Nanobody substitutions against a ribosomal subunit interface protein

A glutamate lying between a leucine and an arginine on an exposed strand marks this site on the ribosomal subunit interface protein from Pseudomonadota. The binder is a nanobody. Structures and outcomes alike are computed, so every verdict rests on prediction rather than measurement.

Target sequence: MQIQFNTDESVDGREALGRHAEEVVQRVLGRFSDEVTRVEIHLSDVNGQKVGENDKRCLMEARVAGRQPVAVTDQANTLHQAIDGAAQKLKRSLDSTLGKLGEHKRTPPIPSSDDES

Starting nanobody: EVQLVESGGGLVQAGGSLRLFCAASGFTNIPPMMAWLRQAPGKRREWVAYILDDGRASYADSVRDRFTISRDNAKNTVSLQMNSLKPEDTAIYFCAANDSEDFTVNFDGLNFDHWGQGTQVTVSS

The predicted pose of the binder on its target:
Amino acid sequence: MQIQFNTDESVDGREALGRHAEEVVQRVLGRFSDEVTRVEIHLSDVNGQKVGENDKRCLMEARVAGRQPVAVTDQANTLHQAIDGAAQKLKRSLDSTLGKLGEHKRTPPIPSSDDES
Amino acid sequence: EVQLVESGGGLVQAGGSLRLFCAASGFTNIPPMMAWLRQAPGKRREWVAYILDDGRASYADSVRDRFTISRDNAKNTVSLQMNSLKPEDTAIYFCAANDSEDFTVNFDGLNFDHWGQGTQVTVSS
């Protein structure tokens, strides 16, 4: 699972936030590492959006082998909180999409398209 | 109230270019994400690109380097410049948007809040 970290020009502390974001993704999403090929993380400060508090935003996009991506956002008062919130949203969506709950791991489950990833 | 209206589709020869346009209206706030998806005959609808309200964009691998998504937040419009078109780009192209700042979009599940009706793009060989 490749992790890519990006911020806009308005985000301070880029290096430390990058290490934290990678750590969070590894901890929260690491069990999907066989299916998820890439997680892209985008941090921004949305002050120009006229949003009162909760002006920090994290977007995470997961590229999933053989499937279309999942993208989530979370806004919070801090970038750390936004990162944590986005990671949890992404985990919930991946749990649902990949059938983690109750799936028997019979792959390929259908003779269609799984080998085209 | 919310409406997404696509335009700019048509017939073009391979190697040509088209620019699609999506006008959004009825939103309370600027949509945090707007996207283009497409559906070829007999195939599932697939994402093409999305763009955030801060201008950050992401592209499907099949269109990266050929397509450019952009948006104008003041006019609440999004466009898709399509260059070096190929016959496999033939599809109905849909504009889609979420109006919640706090969203989850699974492109397999097509769970956008709002959809346009689509515009046909046909690329002849």

Numbering is sequential along each chain and follows no antibody scheme. The nanobody's CDR2 loop faces that glutamate, Glu61, and its neighbours Leu59 and Arg63, while CDR3 runs along the target from Arg67 to Gln75. Each design is made from the running best, initially the starting nanobody, and replaces it only by scoring above it.

What does leucine in place of Asp108 do in CDR3? The design scores below the running best. Aspartate forms a salt bridge with the target's Arg67 and a hydrogen bond to the Gln68 backbone. Leucine rests against both residues and Thr97, but this packing apparently cannot replace the polar bonds.

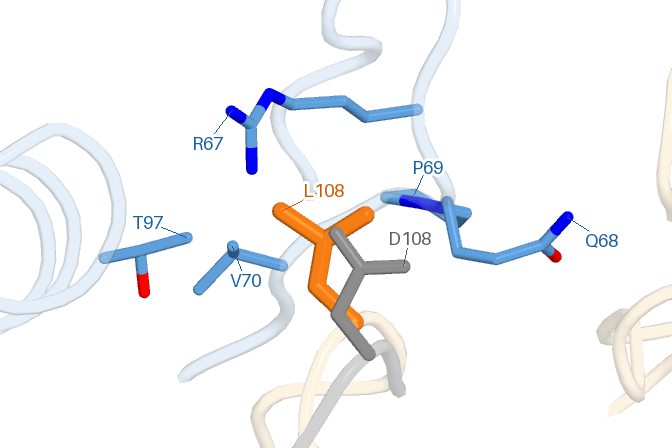
Leucine (orange) in place of Asp108 (gray), with target residues in blue, including Arg67, Gln68 and Thr97. These views use one predicted model apiece and draw its polar contacts as dashes; the description keeps to bonds found in a majority of the models.

How does aspartate in place of Glu101 fare in CDR3? It scores about level with the running best, so glutamate stays. The shorter residue gives up packing against the target's Gln75 but keeps the backbone hydrogen bond to Thr73, suggesting that the packing adds little.

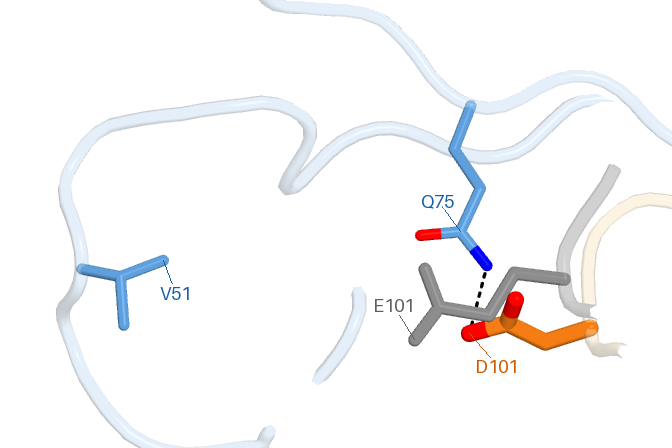
Aspartate in place of Glu101, with the target's Val51 and Gln75.

And serine in place of Glu101? Again the design scores about the same. Serine keeps the backbone bond to the target's Thr73 and hydrogen-bonds to Gln75 instead of packing against it. Negative charge seems unnecessary here.

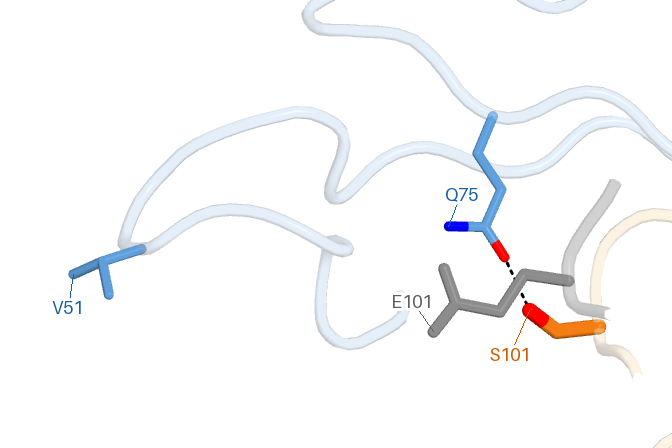
Serine in place of Glu101, with the target's Val51 and Gln75.

What follows from asparagine in place of Tyr50, in CDR2? This design scores far below the running best. Both side chains hydrogen-bond to the target's Glu61, but only tyrosine also packs against it. The binder's Ser58 loses its bond to Arg63 too, and Phe103 its contact with Val72. The ring probably fills space and steadies the interface as a small amide cannot.

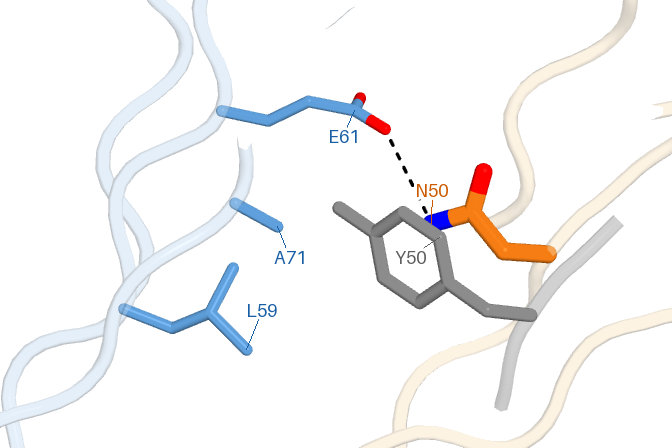
Asparagine in place of Tyr50, with the target's Leu59, Glu61 and Ala71.

What about lysine in place of Gly109, in CDR3? It scores above the running best and is carried forward. Glycine has no consistent contact with the target, whereas lysine reaches Ser96 on a helix and hydrogen-bonds to it. The binder's Asp102 also gains a bond to the target's Gln75 backbone. The long side chain may give the loop an extra anchor.

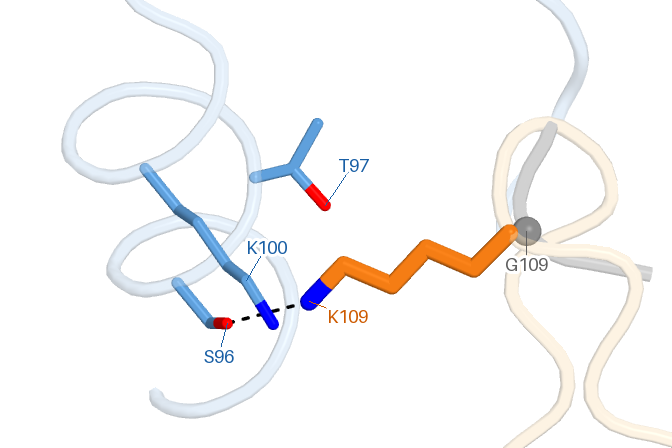
Lysine in place of Gly109, with the target's Ser96, Thr97 and Lys100.

Where does glycine in place of Ser58, in CDR2, leave the design? It scores below the running best. The serine hydroxyl bonds to the target's Glu61 and Arg63, while glycine only grazes Glu61. A new salt bridge from the binder's Asp61 to Arg38 apparently does not compensate, and the binder's Tyr50 also loses packing against Ala71.

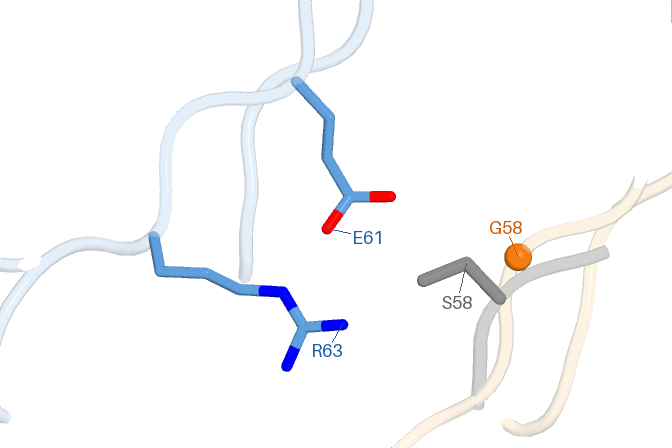
Glycine in place of Ser58, with the target's Glu61 and Arg63.

What happens with leucine in place of Asp102, in CDR3? The design scores roughly even with the running best. Aspartate bonds to the target's Gln75 backbone but sits near the like charge of Asp74, whereas leucine packs against both residues. Relief from repulsion may offset the lost bond.

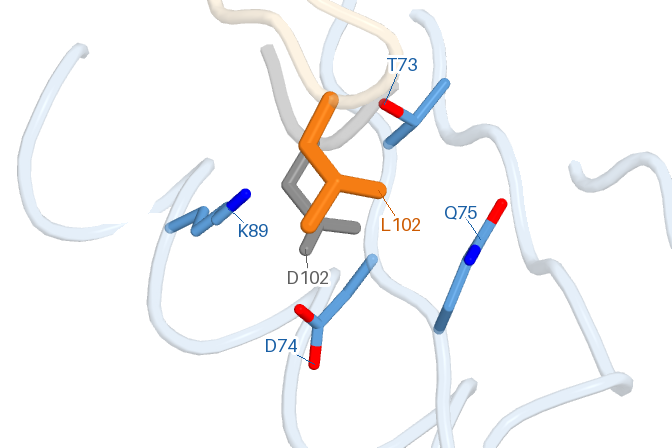
Leucine in place of Asp102, with the target's Asp74, Gln75 and Lys89.

How does glutamate in place of Asp54 compare in CDR2? It scores much like the running best. Either acid forms a salt bridge with the target's Arg57, which probably explains the tie. The longer one also approaches the target's negatively charged Asp8, without evident net cost.

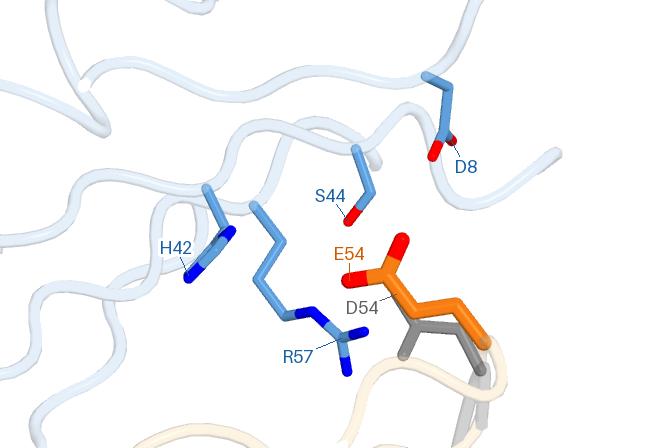
Glutamate in place of Asp54, with the target's Asp8, His42 and Arg57.

What does threonine in place of Lys109 do? The result scores below the running best, so lysine stays. The hydrogen bond to the target's Ser96 disappears, and threonine finds no lasting contact of its own. Although polar, it is probably too short to reach the helix.

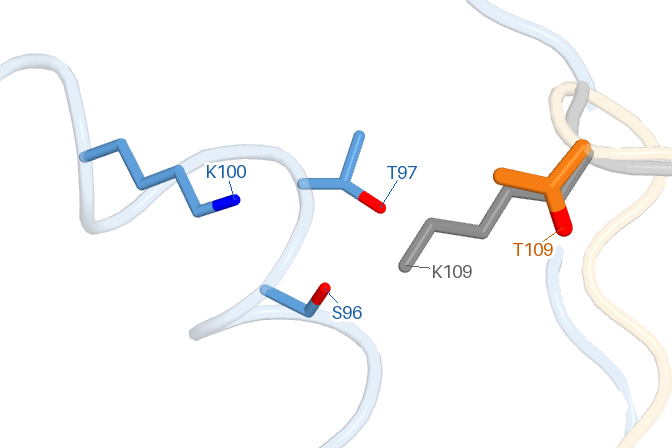
Threonine in place of Lys109, with the target's Ser96, Thr97 and Lys100.

What comes of valine in place of Thr104, in CDR3? This design scores about level, and threonine remains. The similarly shaped side chains both lie against the target's Val72, and valine also touches Lys89. Shape seems to matter more here than the hydroxyl does.

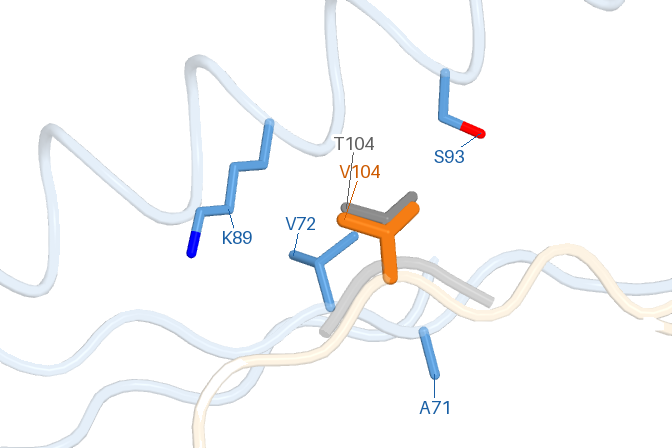
Valine in place of Thr104, with the target's Val72, Lys89 and Ser93.

How does valine in place of Asn98 fare, at the start of CDR3? It scores above the running best and is carried forward alongside Lys109. Neither residue holds a contact with the target, so the contacts do not explain the gain. An effect on the loop's own shape is possible, but only a guess.

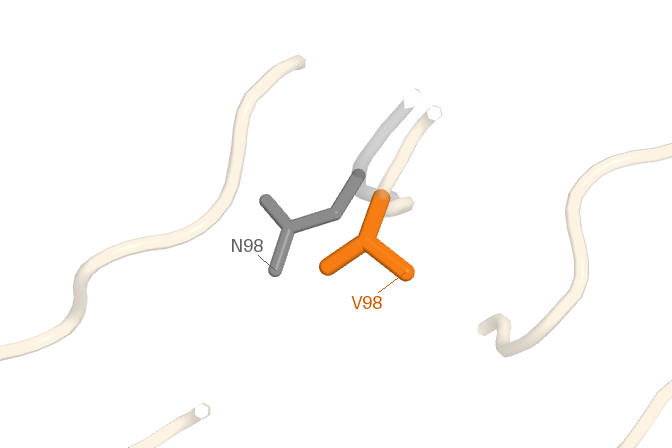
Valine in place of Asn98, with no target residue close enough to be drawn.

With Val98 present, what does valine in place of Thr104 do? Once more it scores on a par with the running best and is not kept. As before, it preserves threonine's packing against the target's Val72 and adds Lys89, to no apparent benefit.

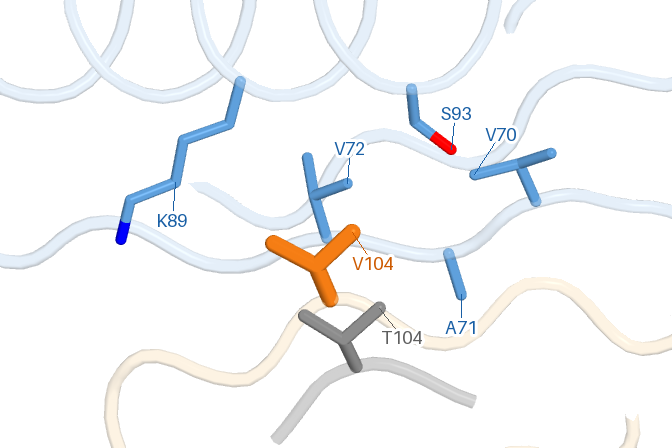
Valine in place of Thr104, with the target's Val70, Val72 and Lys89.

What about isoleucine in place of Asp108? The design scores below the running best. Isoleucine lies against the target's Arg67, Gln68 and Thr97, but forfeits aspartate's salt bridge to Arg67 and its bond to the Gln68 backbone. New helix contacts from the binder's Asn106 and Lys109 do not make up the difference. Together with the leucine result, this suggests a need for a polar side chain.

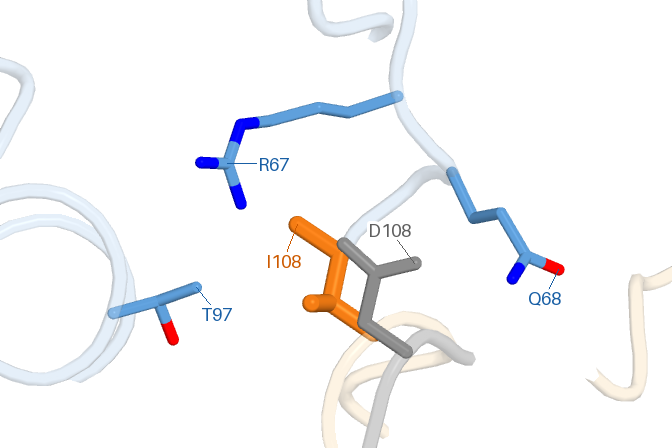
Isoleucine in place of Asp108, with the target's Arg67, Gln68 and Thr97.

What follows from valine in place of Phe103, in CDR3? It scores about the same as the running best. The ring's contacts with the target's Leu59, Ala71 and Val72 vanish, but valine still touches Thr73 and pairs with its backbone. That pairing may be what counts, though the binder's Arg56 also settles against Leu59 and could compensate.

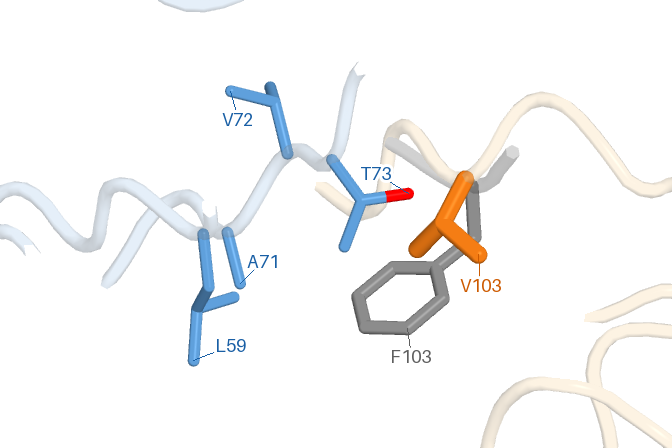
Valine in place of Phe103, with the target's Leu59, Ala71, Val72 and Thr73.

How does tyrosine in place of Phe107 compare in CDR3? It scores far below the running best. Both rings lie against the target's Gln68 and Pro69, and the backbone bond to Pro69 persists, so local contacts do not explain the drop. Elsewhere, the binder's Tyr50 loses its hydrogen bond to Glu61 and its packing against Ala71, hinting that the added hydroxyl disturbs that residue.

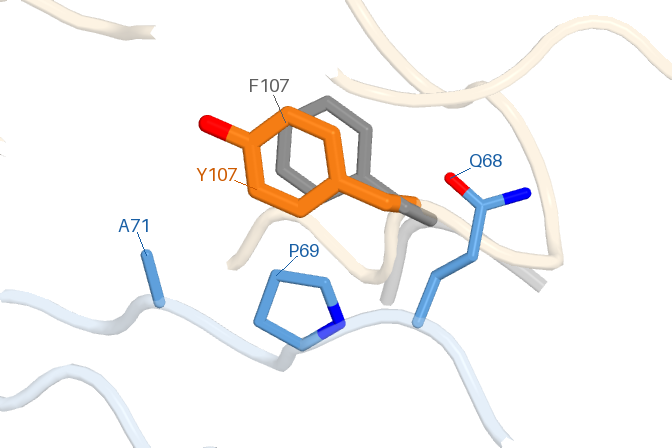
Tyrosine in place of Phe107, with the target's Gln68, Pro69 and Ala71.

What happens with tyrosine in place of Arg56, in CDR2? The design scores above the running best and replaces it. Arginine packs against and hydrogen-bonds to the target's His42, whereas tyrosine spreads over Asn6, His42 and Leu59 and bonds to Glu40. The binder's Tyr50, Asp54 and Asp61 gain contacts with Leu59, His42 and Arg38 respectively, although Lys109 loses its bond to Ser96. A broad ring with a polar tip seems to suit this partly polar, partly hydrophobic surface.

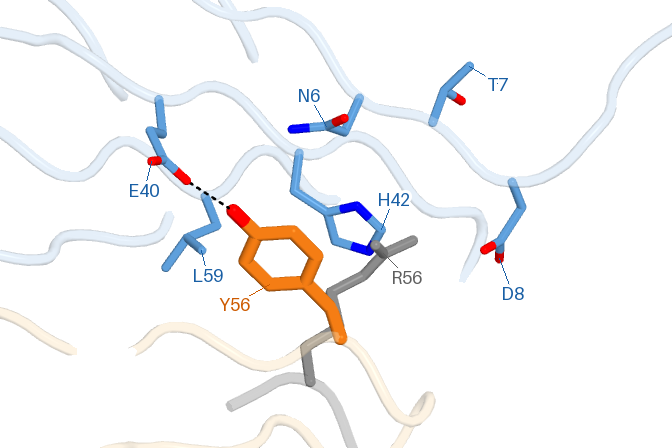
Tyrosine in place of Arg56, with the target's Asn6, Glu40, His42 and Leu59.

The best design overall combines Tyr56, Val98 and Lys109. It scores far above the starting nanobody, and its interface is predicted with confidence.

Final nanobody: EVQLVESGGGLVQAGGSLRLFCAASGFTNIPPMMAWLRQAPGKRREWVAYILDDGYASYADSVRDRFTISRDNAKNTVSLQMNSLKPEDTAIYFCAAVDSEDFTVNFDKLNFDHWGQGTQVTVSS

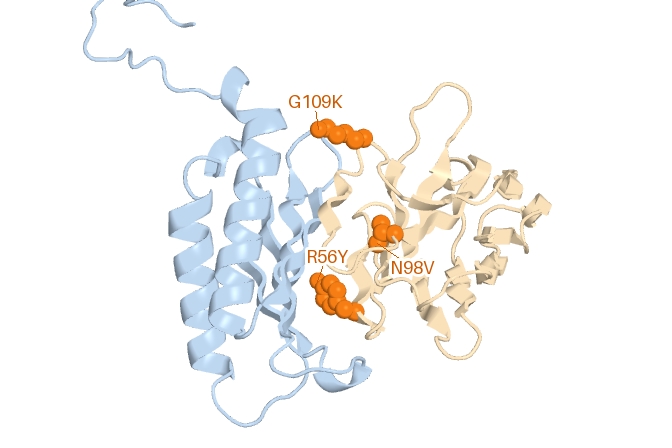
The final complex, with the target in pale blue, the binder in pale orange and the side chains that differ from the start as orange spheres.

Across the target's strands, the predictions favor tyrosines at binder positions 50 and 56, where rings both pack and hydrogen-bond, and a serine at 58 to link Glu61 and Arg63. Either acid at 54 serves to meet the target's Arg57.

In CDR3, they favor backbone pairing with the target's Pro69, Ala71 and Thr73, supported by phenylalanine at 107 and aspartate at 108. Valine at 98 and lysine at 109 are also preferred, though neither holds a steady target contact in the final complex. Positions 101 to 104 tolerate the substitutions tried. The changes to avoid, on these predictions, are a small amide at 50, glycine at 58, a ring hydroxyl at 107, a hydrophobic side chain at 108 and a short residue at 109.